# Mutations in a nanobody modelled against a DUF2622 protein

The target was a DUF2622 domain-containing protein from Enterobacterales.

Target sequence: MARSTFTVRVQLHEADWAQYEKLHAKMEESGYARQVTAESGTTYFLPDGEFSIRSSRQEGEIADEVITIANGVKDNACAVVTKSAGRAIRGLRKA

Starting nanobody (VHH), numbered sequentially rather than by an antibody scheme: QVQLQESGGGLVQAGGSLRLSCAASGSVDSIRPTGWYRQAPGKQRELLASILYDGLTYYADSVKDRFTISRDNAKNTVYLQINSLKPEDTAVYYCNSHIRLRSGTSDEYWGQGTQVTVSS

Computed backbone of the complex, before any changes:
């Protein structure tokens, strides 16, 4: 199956920085990137709680995995998974 | 080079059990999130169970309490124990894994699938 690019946004409610740091580590260990590379070849850091992944899975399958990871860090997390038709970058820090 | 291979499928009577295996081969450092899926003819693929790098598990409601996922990191293998099988469990079973290679790169891999057929 063809791979698509997905943008993932996770919010941990009432979480501290250490919990977001744990979220980032666990998501990266599961193949979710905290960086994206623009067409120019420049790589940028995504905002906190935001990730990118290329996958042949469907949005719902990714969301189930993501919410499982996030709830392992802090209860009552929420997530949005978007199959991207394209992305534009402004104001992000270069990696 | 890197491949995922399912095994353990076959023909089984209703009420029976099978143990499916999903083994990664090649220059594999670690198996990360691994999920088991199935697809019956004319139906959409469905996620059944997954196991994360840290051992957390997910189960679909349709198979909860009948299926058990586990991992043997030394063998780079994930298992799915499927019990109390019903004819409606008949499908091709696939594994999907995010695999870290010894080179340090990672990618997503699918196995080729293993047929499970449950007779009434």
């Amino acid at each position: 199956m063809a791979r698509s690019t997905f943008t993932v946004r996770v919010q941990l409610h009432e979480a501290d920085w250490a919990q977001y740091e744990k979220l980032h580590a666990k998501m990266e260990e599961s193949g979710y990137a905290r960086q994206v590379t623009a067409e120019s070849g420049t790589t940028y850091f995504l905002p906190d709680g935001e990730f990118s992944i290329r996958s042949s899975r469907q949005e719902g399958e990714i969301a189930d995995e993501v919410i499982t990871i996030a709830n392992g860090v802090k209860d009552n997390a929420c997530a949005v998974v978007t199959k991207s038709a394209g992305r534009a970058i402004r104001g992000l820090r270069k990696a | 080079q890197v491949q995922l291979q399912e095994s353990g499928g076959g023909l089984v009577q209703a009420g029976g059990s099978l143990r499916l295996s999903c083994a990664a081969s090649g220059s594999v450092d670690s198996i990360r999130p691994t999920g088991w899926y199935r697809q019956a003819p004319g139906k959409q693929r469905e996620l059944l169970a997954s196991i994360l790098y840290d051992g957390l598990t997910y189960y679909a409601d349709s198979v909860k309490d009948r299926f058990t996922i586990s991992r043997d990191n030394a063998k780079n293998t994930v298992y799915l124990q499927i019990n109390s099988l019903k004819p409606e469990d008949t499908a091709v079973y696939y594994c999907n894994s995010h695999i870290r290679l010894r080179s340090g790169t990672s990618d997503e891999y699918w196995g080729q699938g293993t047929q499970v057929t449950v007779s009434s």

All structures and binding outcomes described here were predicted by computer, and none was measured.

## E108K

When E108K was made in CDR3 of the starting design, which served as the current lead, predicted binding to the target fell sharply. The binder's E108 had formed a salt bridge with target R57 and hydrogen bonds with target S55 and S56, including the backbone of S56. It had also rested against S55, while its own backbone was hydrogen-bonded to target R3.

With lysine in its place, the complex could not be modelled reliably. Reversing the charge beside the target's arginines would be expected to turn attraction into repulsion, and lysine cannot accept hydrogen bonds as a carboxylate does. The mutation was discarded.

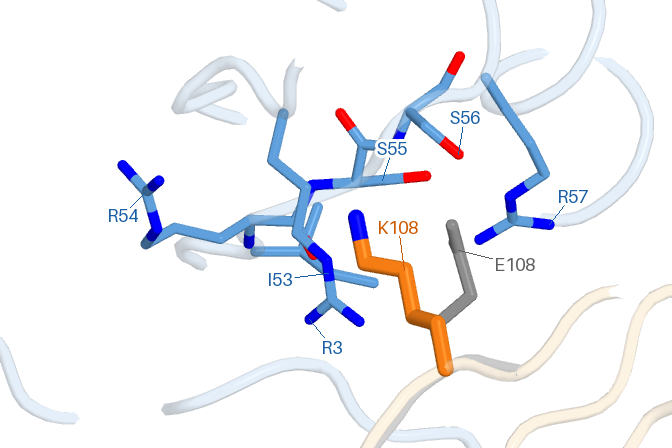
E108K is laid onto the earlier design's pose near target R3, S55, S56 and R57, with the old side chain in gray, the new one in orange and the target's residues in blue. These views use one predicted model apiece and draw its polar contacts as dashes; a bond that most other predictions lack is treated as absent in the text.

## L52F

L52F, in CDR2, rendered the binder much stickier toward the target in the predictions. Leucine had packed against I69 on a target helix. Phenylalanine kept that contact and extended it to E65 and T68 of the same helix.

The broad aromatic ring probably covered more of the nonpolar surface offered by the isoleucine, the threonine methyl group and the glutamate's carbon chain. This variant became the current lead.

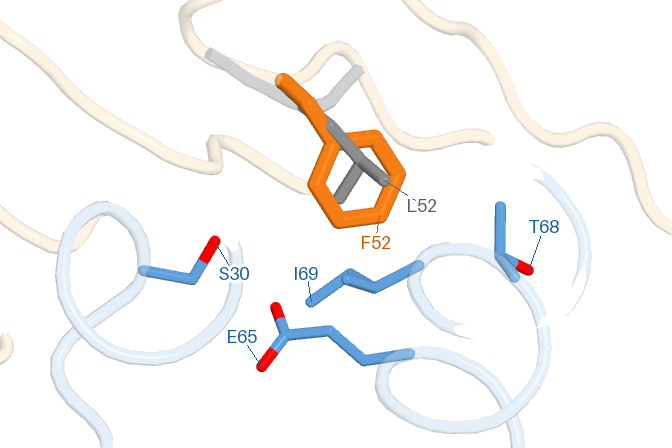
L52F is shown with target S30, E65, T68 and I69.

## N96M

Examination of N96M, at the base of CDR3, showed that it impaired predicted binding. Asparagine had only grazed target R57, whereas methionine packed against it.

Added contact was therefore no guarantee of improvement. One possibility is that asparagine's size and polarity suited the surroundings of this arginine, which also paired with the binder's E108. The current lead kept N96.

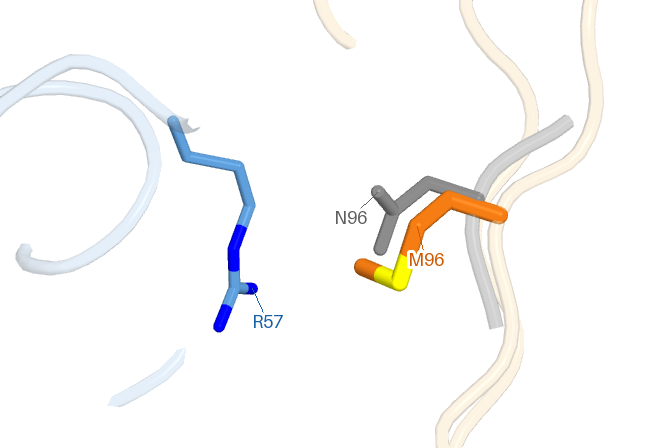
N96M is shown beside target R57.

## E108G

For the E108G variant, the computed result was a large loss of binding relative to the current lead. Glycine removed the CDR3 side chain that had engaged target S55, S56 and R57, and no dependable arrangement of the complex emerged.

Because glycine carries no charge, repulsion could not account for this result as it might have for lysine. Loss of the glutamate's own interactions was the likelier common cause, and E108 was retained.

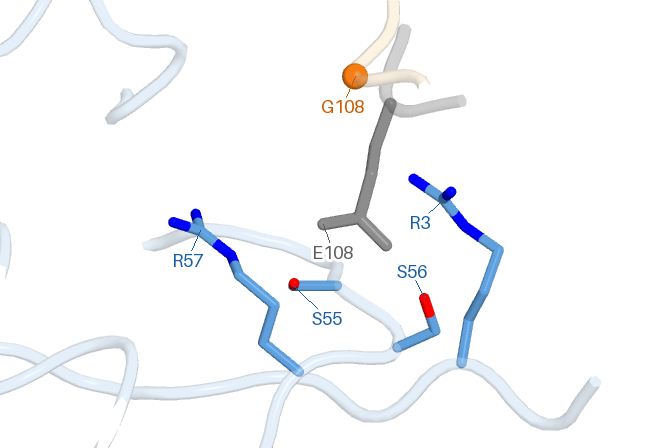
E108G is shown with target R3, S55, S56 and R57.

## D107E

D107E, also in CDR3, worsened modelled binding considerably. Aspartate had formed a salt bridge with R3, near the target's N-terminus, and glutamate formed one as well.

The contacts thus did not explain the loss. The extra methylene group may have altered the geometry of the ion pair or of the surrounding loop, but this remained conjecture. The mutation was not kept.

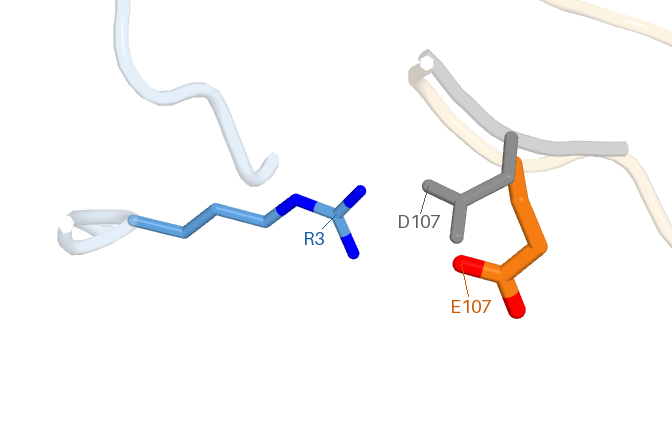
D107E is shown beside target R3.

## D54Q

The D54Q change in CDR2 appeared to hurt predicted binding badly. The binder's aspartate had formed a salt bridge with K26 on a target helix, while glutamine made no lasting contact with the target.

A neutral amide can form hydrogen bonds but offers no opposing charge to a lysine. The size of the loss suggested that this ion pair was an important anchor, and D54 stayed in the current lead.

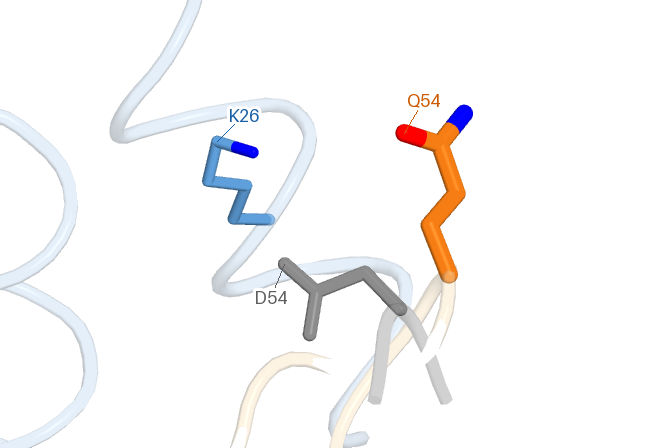
D54Q is shown beside target K26.

## E108L

With E108L in CDR3, predicted binding dropped steeply. Leucine offered roughly the bulk of glutamate but could reproduce neither its salt bridge with target R57 nor its side-chain hydrogen bonds to the neighbouring target serines. The variant could not be placed on the target with confidence.

A basic residue, a minimal residue and a hydrophobic one had now given the same result. Together they implied that this polar, positively charged patch depended on the carboxylate, and E108 again remained.

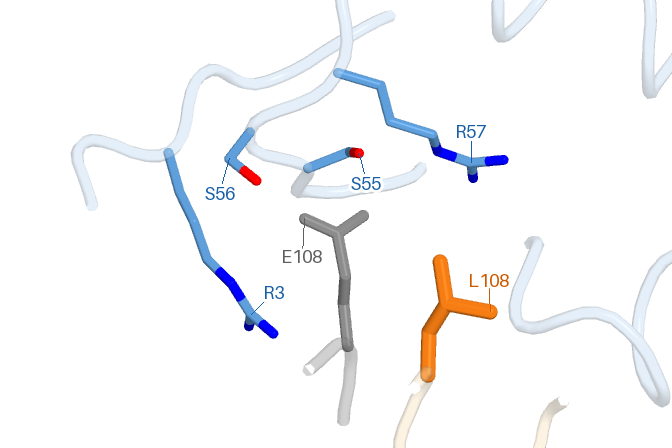
E108L is shown with target R3, S55, S56 and R57.

## N96S

N96S left the binder less sticky toward the target in the predictions. The shorter serine gave up the faint contact that asparagine, at the base of CDR3, had made with target R57, and it found no stable replacement.

Since methionine had increased contact and also fared worse, the amount of packing on R57 did not account for the preference. Asparagine may have supported the local loop structure in a way that neither substitute could. It was retained.

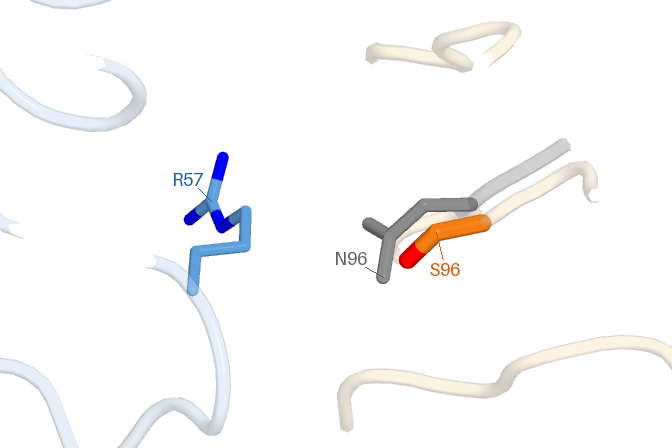
N96S is shown beside target R57.

## Y53W

Examination of Y53W, in CDR2, showed that it did not appreciably move predicted binding. Tyrosine had packed against target E29, whereas the larger tryptophan only brushed it.

The weaker contact carried no evident cost, which suggested that close packing here contributed little or that either aromatic ring served adequately. The current lead kept Y53.

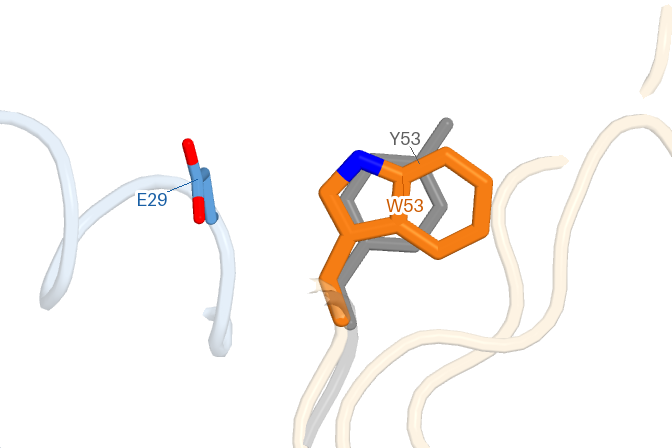
Y53W is shown beside target E29.

## P33N

For the P33N variant, the computed result was a gain in binding over the current lead. Proline, in CDR1, had packed against target S30. Asparagine preserved this contact and added a hydrogen bond to target E65.

The amide can donate a hydrogen bond to a carboxylate, which proline cannot, and this offered a plausible reason for the gain. Removing proline's backbone constraint may also have helped. The variant, carrying both L52F and P33N, became the current lead.

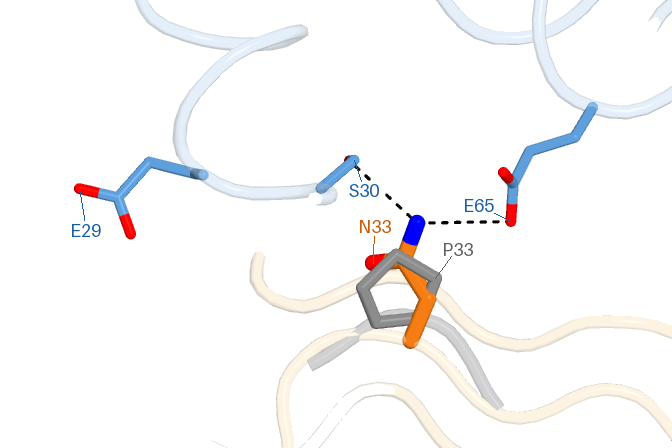
P33N is shown with target E29, S30 and E65.

## D107Q

D107Q, in CDR3, worsened modelled binding. The aspartate's salt bridge with target R3 gave way to a marginal contact from the neutral glutamine.

Loss of charge could not be the whole explanation at this position, since glutamate had kept the salt bridge and suffered a large loss. Both substitutes were longer than aspartate, so a short acidic side chain seemed to fit best. D107 was kept.

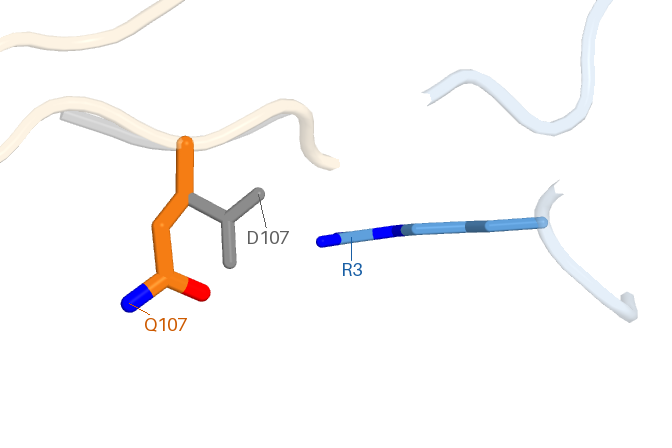
D107Q is shown beside target R3.

## Y58A

The Y58A change in CDR2 seemed to do little to predicted binding. Tyrosine had lightly touched target D64 and T68, and alanine retained only a slight contact with T68. The binder's nearby L56 also stopped packing against T68.

That the ring could be removed with so little effect suggested that these contacts were of minor importance in the current lead. The mutation brought no advantage and was not adopted.

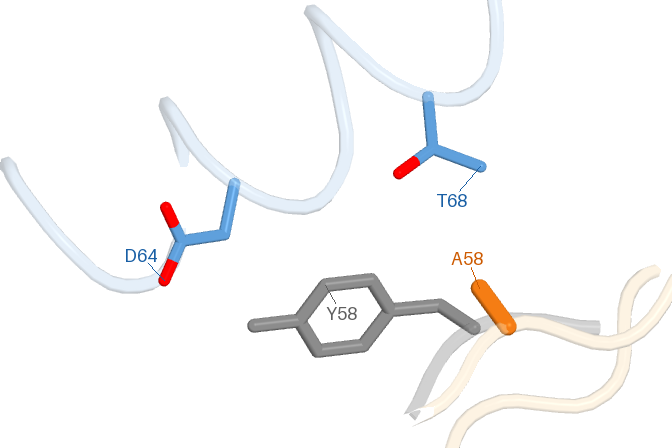
Y58A is shown with target D64 and T68.

## F52K

When F52K was introduced into CDR2, predicted binding fell sharply. Phenylalanine had lain across target E65, T68 and I69, but the lysine variant yielded no trustworthy model of the complex.

Although target E65 might have seemed a natural partner for a positive charge, the result pointed to a need for nonpolar packing. A flexible, charged chain would be a poor cover for the isoleucine and costly to shield from water. F52 remained.

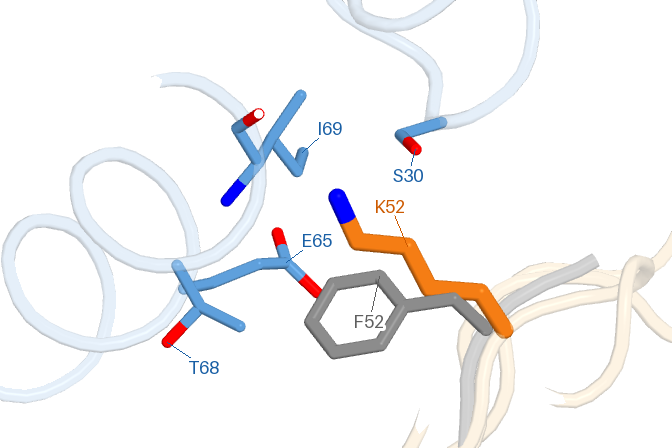
F52K is laid onto the earlier design's pose near target S30, E65, T68 and I69.

## F52H

F52H made the binder less sticky toward the target in the predictions, though less drastically than lysine had. Histidine still packed against target T68 and I69 but lost phenylalanine's contact with E65.

Its smaller, more polar ring presumably covered the helix less well. Alongside the results for leucine and lysine, this suggested that both breadth and hydrophobicity mattered at this CDR2 position. The current lead kept F52.

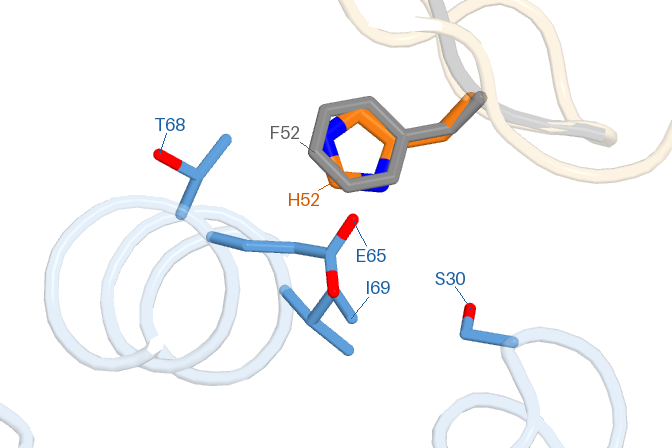
F52H is shown with target S30, E65, T68 and I69.

## Y58E

Examination of Y58E, in CDR2, showed that it left predicted binding about where it was. In place of tyrosine's light contacts with target D64 and T68, glutamate packed against T68 and formed a hydrogen bond with it. Elsewhere, the binder's R32 gained a hydrogen bond to the backbone of target E29, while its L56 lost its packing on T68.

These changes may have offset one another, although the similar outcome with alanine suggested that the position was simply tolerant. Y58 was retained.

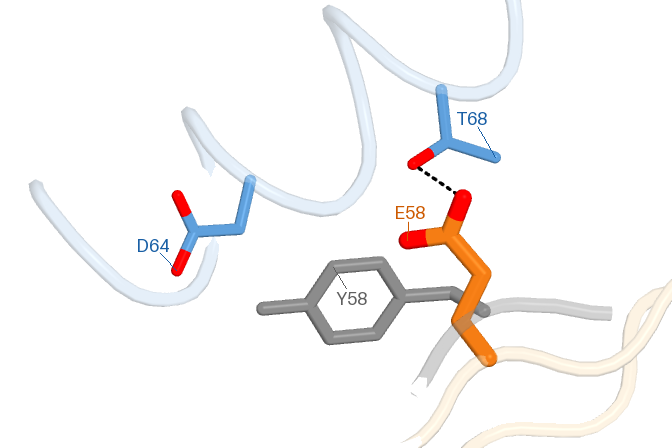
Y58E is shown with target D64 and T68.

## H98Y

For the H98Y variant, in CDR3, the computed result was a gain in binding over the current lead. Tyrosine packed against target S30 and G31, just as histidine had. At a separate site, the binder's Y58 now packed against target D64 and formed a hydrogen bond with it.

The larger ring may have fitted better over these small residues at the end of a target helix, or it may have shifted the binder enough to engage Y58. The contacts did not distinguish these explanations. The mutation was carried forward.

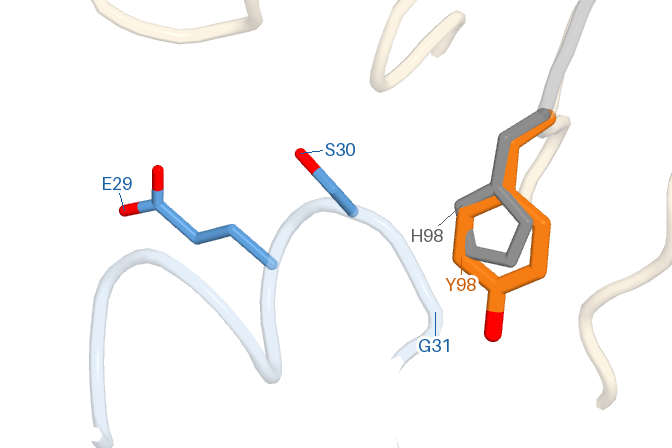
H98Y is shown with target E29, S30 and G31.

## The resulting design

The best design combined P33N, L52F and H98Y. Its predicted binding was far better than that of the starting nanobody, and its interface was modelled with confidence. In this model, the binder's N33 still packed against target S30, but its hydrogen bond to E65 was no longer evident, which left the reason for its benefit uncertain.

Final sequence: QVQLQESGGGLVQAGGSLRLSCAASGSVDSIRNTGWYRQAPGKQRELLASIFYDGLTYYADSVKDRFTISRDNAKNTVYLQINSLKPEDTAVYYCNSYIRLRSGTSDEYWGQGTQVTVSS

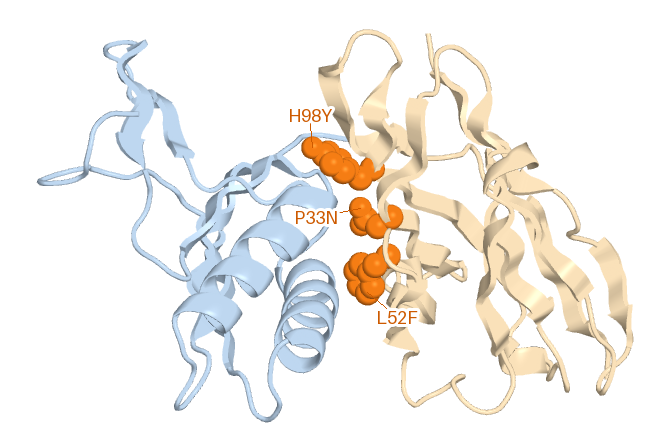
The whole final complex is shown with the target in pale blue, the binder in pale orange and the side chains that differ from the start as orange spheres.

## What the predictions favored against this target

The predictions favored acidic binder residues facing the target's basic side chains: glutamate at 108 for R57 and the adjacent serines, aspartate at 107 for R3, and aspartate at 54 for K26. Every replacement tried at these positions weakened predicted binding, including one that conserved the charge.

They also favored a broad, hydrophobic ring at binder position 52, where phenylalanine covered target E65, T68 and I69. Near target S30, the binder did better with asparagine at 33 and tyrosine at 98. Binder positions 53 and 58 tolerated the substitutions tried. The binder's framework residues Y37, R45, L47 and W110 completed the interface, chiefly around target S56, R57 and E61, but their importance was not tested.

The changes to avoid in the binder, on these predictions, were removing or reversing the anchoring charges, lengthening D107, placing a polar or charged side chain at 52, and replacing N96 with methionine or serine.